# Designing a minibinder against a Schaedlerella YhcH/YjgK/YiaL family protein

A tyrosine on an accessible β-strand marks the binding site on this target, a YhcH/YjgK/YiaL family protein from Schaedlerella. The strand offers backbone hydrogen bonds, with a helix alongside and largely polar loops at either end. All structures and binding effects described here were computed, not measured.

Target sequence: MIIDNLKNFSLYEKMDPLFKAAFDFLRSLEGRDLSEGKYSILNDEVYANLFSYDTMEPEKLKYEYHRKYADIHYIRKGEECIYWSRPGIQQPDDYNAETDVGFLTDICGTAIPVREGDVVVLFPEDVHKPKCIRLDSCRVEKVVIKVRLEE

Starting 73-residue binder: RDILIVPVVIKDGIANITFFILTESGELDEIDKMTVPAKPGSTLPVRVTYRGREYRLDIIFLPNDRFRVINRN

This is the structural model for those sequences.
Amino acid sequence: MIIDNLKNFSLYEKMDPLFKAAFDFLRSLEGRDLSEGKYSILNDEVYANLFSYDTMEPEKLKYEYHRKYADIHYIRKGEECIYWSRPGIQQPDDYNAETDVGFLTDICGTAIPVREGDVVVLFPEDVHKPKCIRLDSCRVEKVVIKVRLEE
Amino acid sequence: RDILIVPVVIKDGIANITFFILTESGELDEIDKMTVPAKPGSTLPVRVTYRGREYRLDIIFLPNDRFRVINRN
């Protein structure tokens, strides 16, 4: 897991051209009012979802993980907690290969506060529960970019 | 290195498609829009031009309001 402000991600983007395209897209959003939806950036290798939601109590949400893509979460407005864990157990019985998402129960994770301008990069080992209340329920405007991992 | 960015919103079997260029300098320029039927299993070939450069792509419509964009340049 990587967490930092978008302003500091110039070093991280040099590790992979797909990540560079993702961070270039995030930086291009500054001062723009783009519609919610799915944005193709580099075919199936890099795409973004722009969406919004109200944060909820952690007990109402599930831990999730991915296998094919890394997640890049960027908060445009609002704040949340992302609960995070590395359980090390690789027996998910709820993984869907078409959606690249699985869900886990009985996870003990750490609450990570994420605010406007923060970026969180989550790899397959990073089991996470986003959309959780930090202080009070609030509206969050988020970008999630999926970056294809080589295997 | 300019990147073609393609948002697609599908509602009631209709796709609203917008075309942006993300320039190397970091500008995001809207260059075209179109509205087409989003019939699952169909492919829409698209050509858009920005500052004398042609971008060729296929938009493949899938079930459940999904899609793929494939660059053909």
């Amino acid at each position: 897991m990587i967490i930092d402000n978008l302003k500091n991600f110039s070093l991280y983007e040099k590790m992979d051209p797909l990540f560079k395209a993702a961070f270039d897209f995030l930086r291009s959003l500054e001062g723009r009012d783009l519609s919610e939806g799915k944005y193709s950036i580099l075919n199936d290798e890099v795409y973004a979802n722009l969406f919004s939601y109200d944060t909820m109590e952690p007990e109402k949400l599930k831990y999730e993980y991915h296998r094919k893509y890394a997640d890049i979460h960027y908060i445009r407005k609002g704040e949340e907690c992302i609960y995070w864990s590395r359980p090390g157990i690789q027996q998910p019985d709820d993984y869907n290969a078409e959606t690249d998402v699985g869900f886990l129960t009985d996870i003990c994770g750490t609450a990570i506060p994420v605010r406007e301008g923060d970026v969180v990069v989550l790899f397959p080992e990073d089991v996470h529960k986003p959309k959780c209340i930090r202080l009070d329920s609030c509206r969050v405007e988020k970008v999630v970019i999926k970056v294809r991992l080589e295997e | 290195r300019d990147i073609l960015i393609v948002p697609v919103v599908i509602k009631d079997g209709i796709a609203n498609i917008t075309f942006f260029i993300l320039t190397e300098s970091g500008e995001l320029d809207e260059i075209d829009k179109m509205t087409v039927p989003a019939k699952p299993g169909s492919t829409l070939p698209v050509r858009v031009t920005y500052r004398g450069r042609e971008y060729r792509l296929d938009i493949i419509f899938l079930p459940n309001d999904r899609f793929r964009v494939i660059n053909r340049n």

In the starting model, the binder's first strand paired with the target strand, V6 bonding to target S40 and V8 to target K38. Binder I3, I5 and P7 covered the patch formed by the tyrosine, Y39, with target F25 and I41. Binder L22 and L28 met the helix, while the sixth strand ran past target K38, S40, N43 and D44. Every substitution below was made in the binder, and each candidate was built on and compared with the best design so far.

1. P7K + N71Y was predicted to stabilize the complex greatly. In the first strand, K7 kept proline's contact with target Y39 and added hydrogen bonds to S35 and the E36 backbone. In the sixth, Y71 rested against target N43, where N71 had made a backbone hydrogen bond. Binder F20 also gained contact with Y39. Lysine plausibly suited this spot because its hydrocarbon stem can cover a ring while its tip reaches polar groups, although either substitution could explain the gain. Both were carried forward.

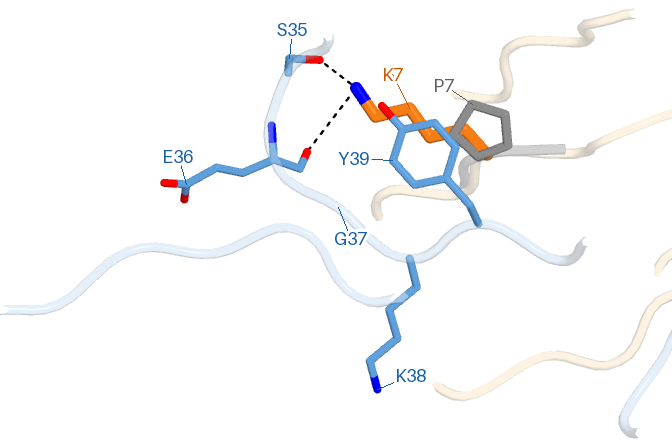
P7K beside target S35 through Y39, with the old side chain in gray, the new in orange and target residues in blue. The close-ups each come from a single predicted structure, whose polar contacts are dashed; the text goes by what most predictions agree on, which may be fewer bonds.

2. L4V + L22V was predicted to destabilize the complex severely and was set aside. First-strand position 4 only grazed target S40 and I41 with either side chain. In the second strand, L22 had lain against target D24 and F25, whereas valine met S28 instead. The shorter reach along the helix may have been costly.

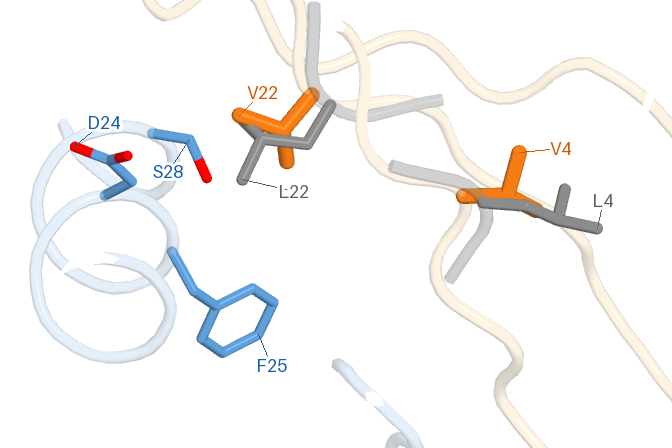
L4V + L22V, shown with target D24, F25 and S28.

3. For K7I + F20I, the prediction was strong destabilization, and neither was kept. I7 still covered target Y39 but lacked lysine's hydrogen bonds to S35 and E36. Second-strand I20 lost the contact that phenylalanine had made with Y39. Binder L28 also exchanged its backbone hydrogen bond to target R32 for packing against S28 and R32. Both polar and aromatic losses probably contributed.

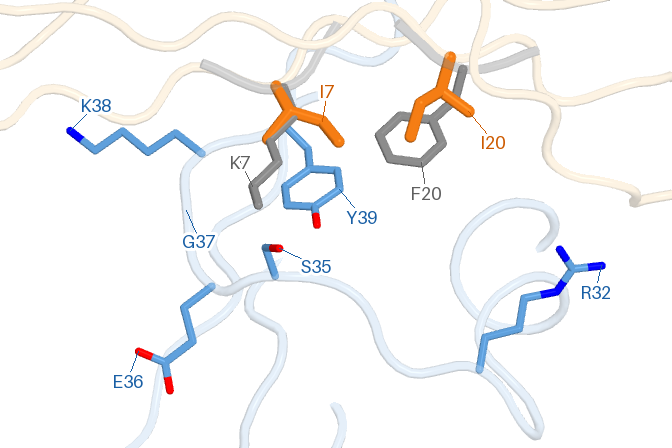
K7I + F20I near target R32 and S35 through Y39.

4. I5V + V8I left the predicted stability essentially unchanged, so the best design so far stood. V5 retained target Y39 and I41 but no longer reached F25. Farther along the first strand, I8 preserved the backbone pairing with target K38, a bond that uses no side-chain atoms. In this combination, the contact between position 5 and F25 appeared dispensable.

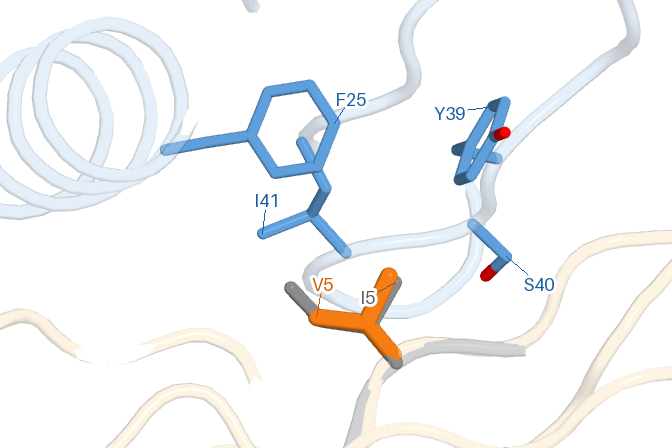
I5V among target F25, Y39, S40 and I41.

5. The candidate carrying I5F + L28G was predicted to destabilize the complex greatly and was dropped. F5 touched target F25 and Y39 but lost I41. In the third strand, G28 kept the backbone hydrogen bond to target R32 but had no side chain to lay against L34. Glycine may also have loosened that strand. New contacts from binder Y71 to target S40 and L42 evidently did not compensate.

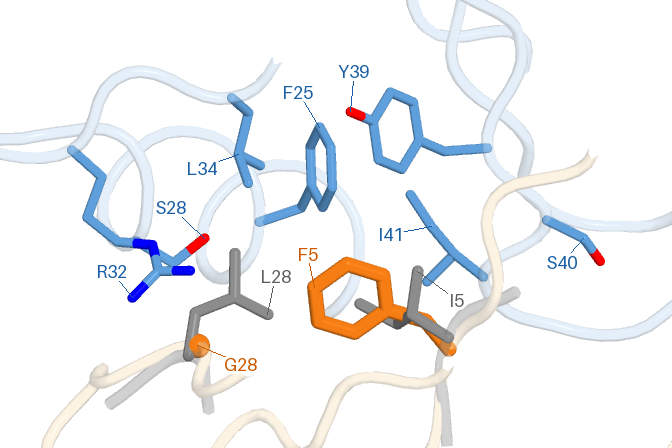
I5F + L28G with target F25, S28, R32, L34 and Y39 through I41.

6. With L22A + R68F came a large predicted destabilization, and the pair was discarded. L22 had contacted target D24 and F25, while sixth-strand R68 had only brushed D44. The new binder could not be placed reliably, leaving its contacts unknown. Removing most of the leucine side chain, or the positive charge near an aspartate, could have been responsible.

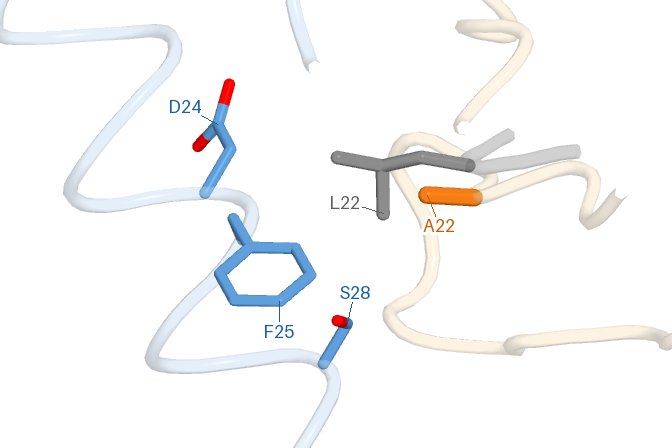
L22A beside target D24, F25 and S28.

7. I3F + K7I was expected to destabilize the complex sharply and went no further. Previously, I3 had rested on target I41, and K7 had engaged S35, E36 and Y39. No dependable binding arrangement emerged for this candidate. K7I had now appeared in two heavily destabilized candidates, suggesting that lysine's polar tip mattered, though another substitution accompanied it each time.

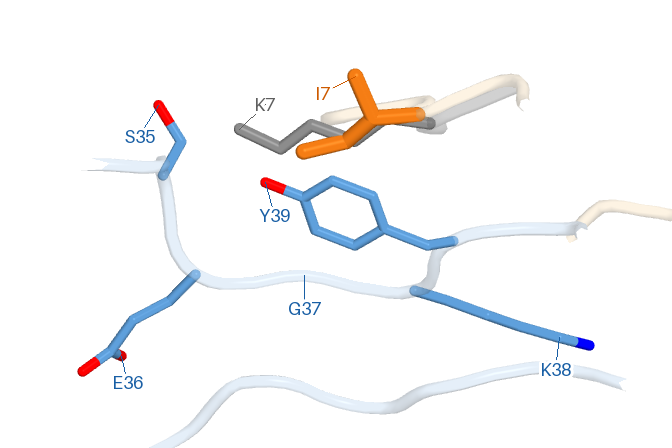
K7I alongside target S35 through Y39.

8. Combining I5T + I70H greatly destabilized the modelled complex, so neither was retained. T5 contacted target Y39 and I41 but not F25, and sixth-strand position 70 still only skimmed target N43. Valine had lost the same F25 contact without evident penalty, so the contacts alone did not explain the result. Threonine's hydroxyl may have suited the hydrophobic patch poorly, or histidine may have disturbed the binder itself.

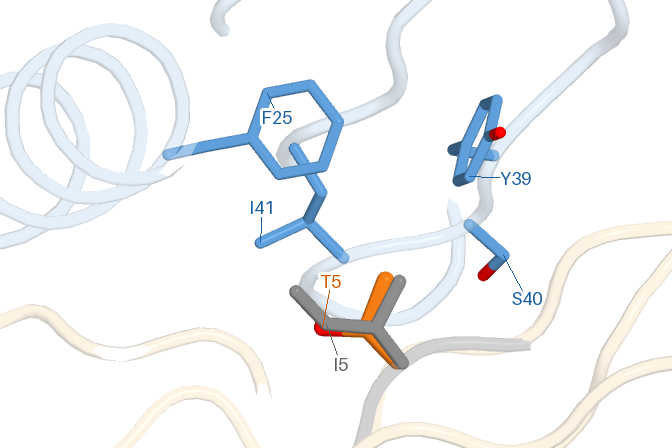
I5T with target F25, Y39, S40 and I41.

9. V6D + L28E was predicted to destabilize the complex severely and was rejected. V6 had paired with the target S40 backbone, while L28 had bonded to R32 and leaned on L34. The new placement was too uncertain to interpret. Aspartate is generally unfavorable in strands, and glutamate would have put a charge beside a target leucine, so either might have contributed.

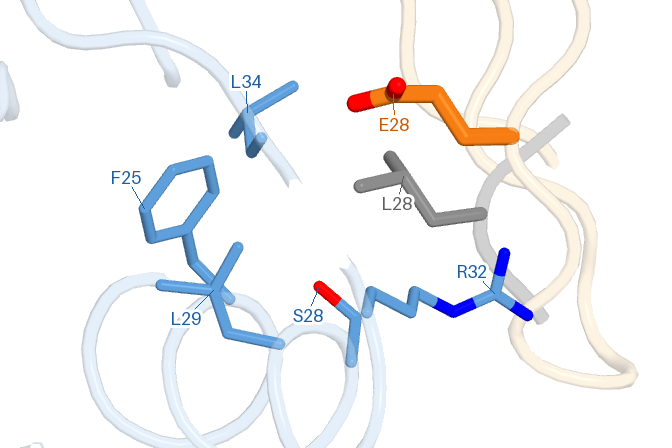
L28E near target F25, S28, L29, R32 and L34.

10. I3R + V6T was predicted to stabilize the complex, and both substitutions joined the best design so far. R3 maintained packing against target I41, as arginine's long stem allows, and T6 maintained the backbone bond to S40. Binder Y71 gained contact with target L42. Threonine preserves valine's strand-favoring branched shape while adding polarity, which may have suited the nearby target serine, but the unchanged contacts at both positions left the cause uncertain.

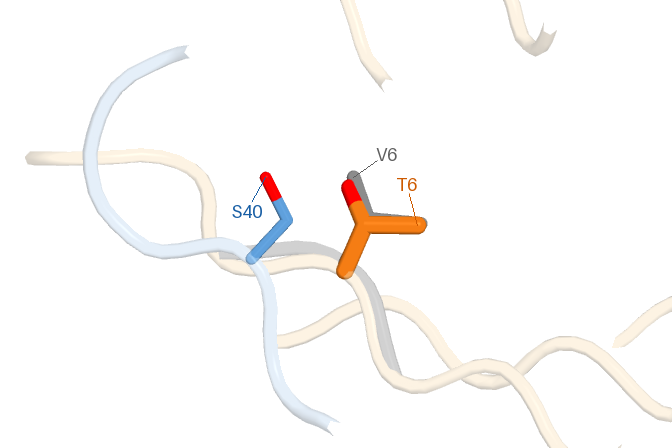
V6T opposite target S40.

11. The pair R1Y + R3I destabilized the complex in the prediction and was not adopted. Position 1, in the terminal loop, made no lasting target contact before or after. The restored I3 only brushed target I41 and L42, whereas arginine had packed against I41. This was consistent with a benefit from R3, although an effect of Y1 could not be excluded.

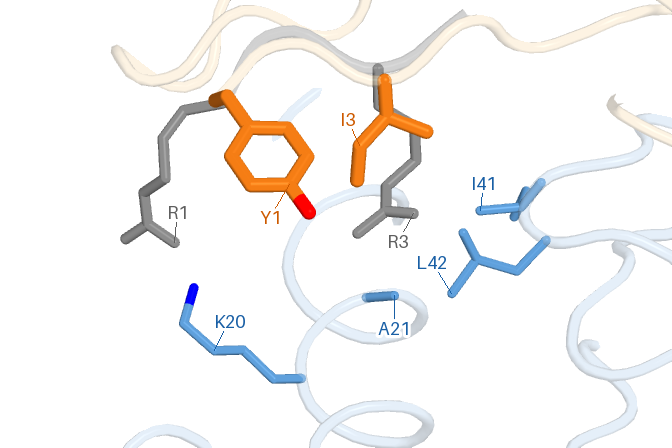
R1Y + R3I with target K20, A21, I41 and L42.

12. V8I + L44E made no appreciable difference to predicted stability and was not carried forward. I8 held the same backbone bond to target K38 as valine. Position 44, in the binder's fourth strand, had no persistent contact with the target as either leucine or glutamate, which probably explained why the added charge was tolerated.

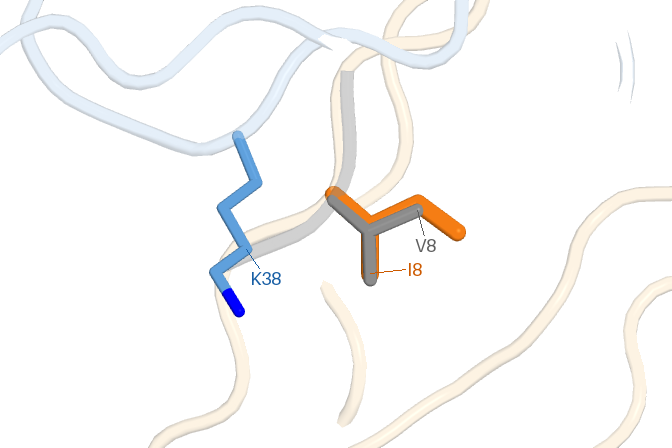
V8I opposite target K38.

13. For T6Y + Y71R, a large destabilization was computed, and the best design so far was retained. Y6 kept the backbone pairing, packed against target S40 and added hydrogen bonds to S40 and N43. R71, however, scarcely reached N43, whereas Y71 had covered target S40, L42 and N43 and hydrogen-bonded to the S40 backbone and N43. Binder V8 and F67 also lost their interactions with target K38, and R68 its salt bridge to D44. Local gains apparently came at the expense of the wider interface.

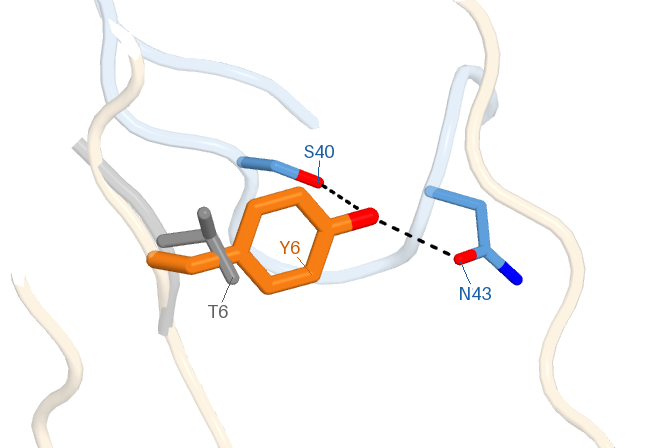
T6Y beside target S40 and N43.

14. V8I + S25D was predicted to be roughly neutral and was left out. The backbone bond from position 8 to target K38 persisted, and binder loop position 25 made no sustained target contact in either form. Three neutral candidates containing V8I suggested that either branched side chain could support the pairing.

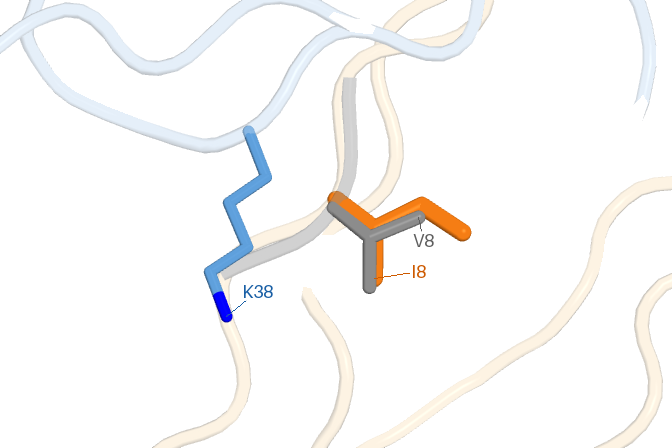
V8I next to target K38.

15. T6V + R68K was predicted to destabilize the complex, so T6 and R68 stayed. Valine preserved the backbone bond to target S40, but K68 did not reproduce arginine's salt bridge with D44. Arginine's longer reach and broader charged group may have mattered more than charge alone. The simultaneous loss of threonine's hydroxyl could also have contributed.

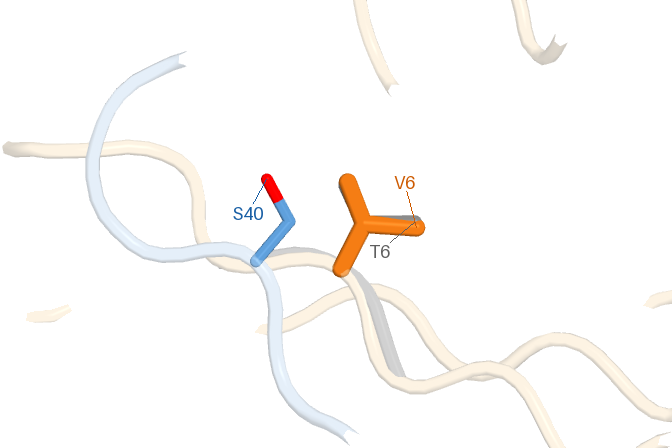
T6V across from target S40.

16. Introducing V69Y + I70L strongly destabilized the modelled complex, and neither was kept. Y69 extended valine's contact with target S40 to include N43, while position 70 remained at the fringe of N43. Nearby, binder Y71 lost its hydrogen bond to the target S40 backbone and its packing against L42. A second large ring on this stretch of the sixth strand may have crowded the first.

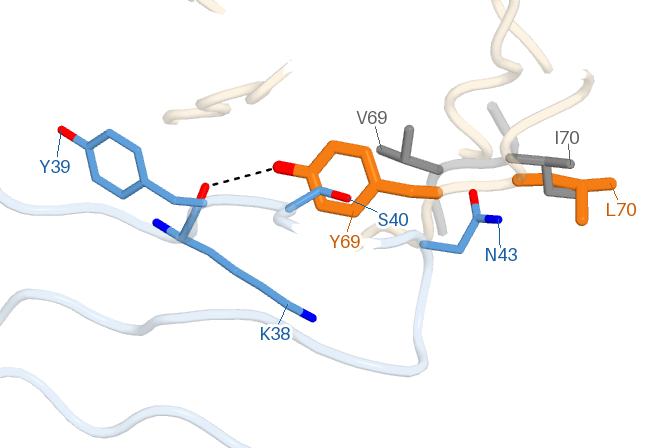
V69Y + I70L with target K38, Y39, S40 and N43.

17. L28T + I70V was expected to destabilize the complex and was passed over. T28 formed a hydrogen bond to target S28 in place of leucine's backbone bond to R32 and packing against L34. Binder I5 also lost contact with target I41, while V70 only grazed N43, as before. The new polar contact seemed an inadequate replacement for those lost.

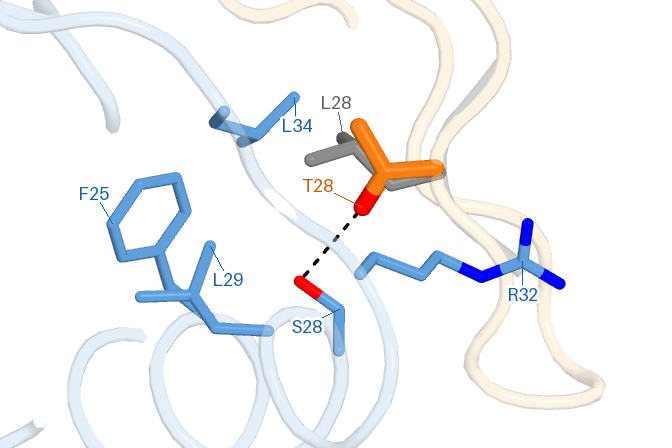
L28T among target F25, S28, L29, R32 and L34.

18. F67D + V69N was predicted to destabilize the complex greatly and was discarded. D67 lost phenylalanine's packing against target K38, despite having a charge complementary to lysine. N69 made a backbone hydrogen bond to K38 instead of resting on S40. The binder shifted, R68 lost its salt bridge to target D44, and Y71 lost its bond to the S40 backbone and its contact with L42. The two nonpolar side chains had probably helped to seat the sixth strand.

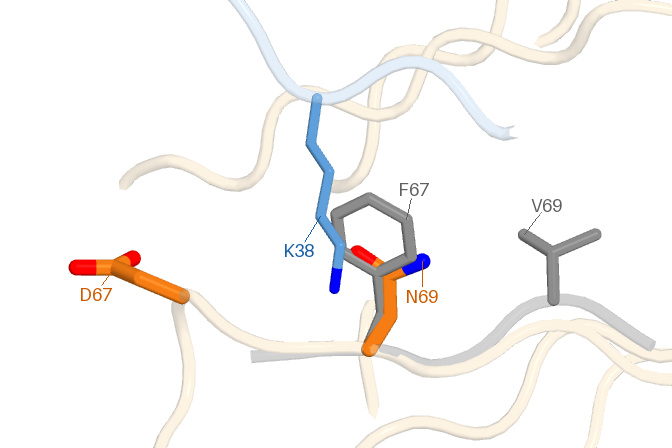
F67D + V69N near target K38, with the old binder superimposed on the new pose.

The best design overall was candidate 10, which carried I3R + V6T + P7K + N71Y relative to the start. Together, these substitutions were predicted to stabilize the complex greatly, and the interface was modelled with confidence.

Final binder sequence: RDRLITKVVIKDGIANITFFILTESGELDEIDKMTVPAKPGSTLPVRVTYRGREYRLDIIFLPNDRFRVIYRN

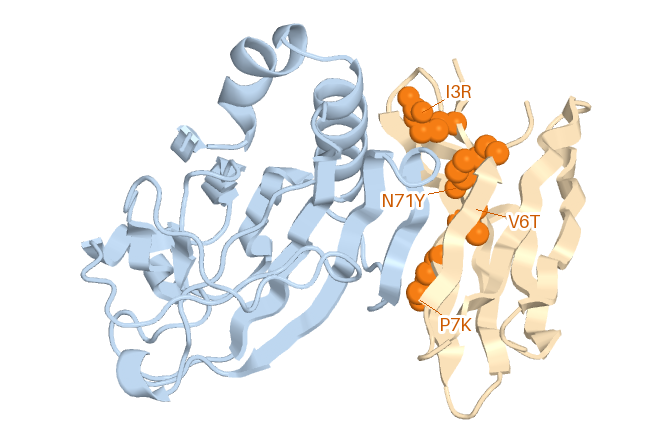
The whole final complex, with the target in pale blue, the binder in pale orange and side chains that differ from the start as orange spheres.

Against this target, the predictions favored a first strand that pairs with the target S40 and K38 backbone through β-branched residues, with threonine at binder position 6 and valine or isoleucine at 8. On that strand they favored an aliphatic residue at 5 against target Y39 and I41, lysine at 7 reaching across Y39 to S35 and E36, and arginine at 3 along I41. Binder F20 added aromatic packing on target Y39, while leucines at 22 and 28 met the target helix and L34, respectively.

In the binder's sixth strand, the favored arrangement placed F67 against target K38, compact V69 against S40, R68 in a salt bridge with D44, and Y71 across S40, L42 and N43. Because substitutions came in pairs, these individual preferences remain inferences. Within that limit, the predictions argued against shortening the leucines at 22 and 28, removing the polar tip at 7, placing bulky rings at 5, 6 or 69, replacing the rings at 20 or 71, and putting polar side chains at 5, 28, 67 or 69.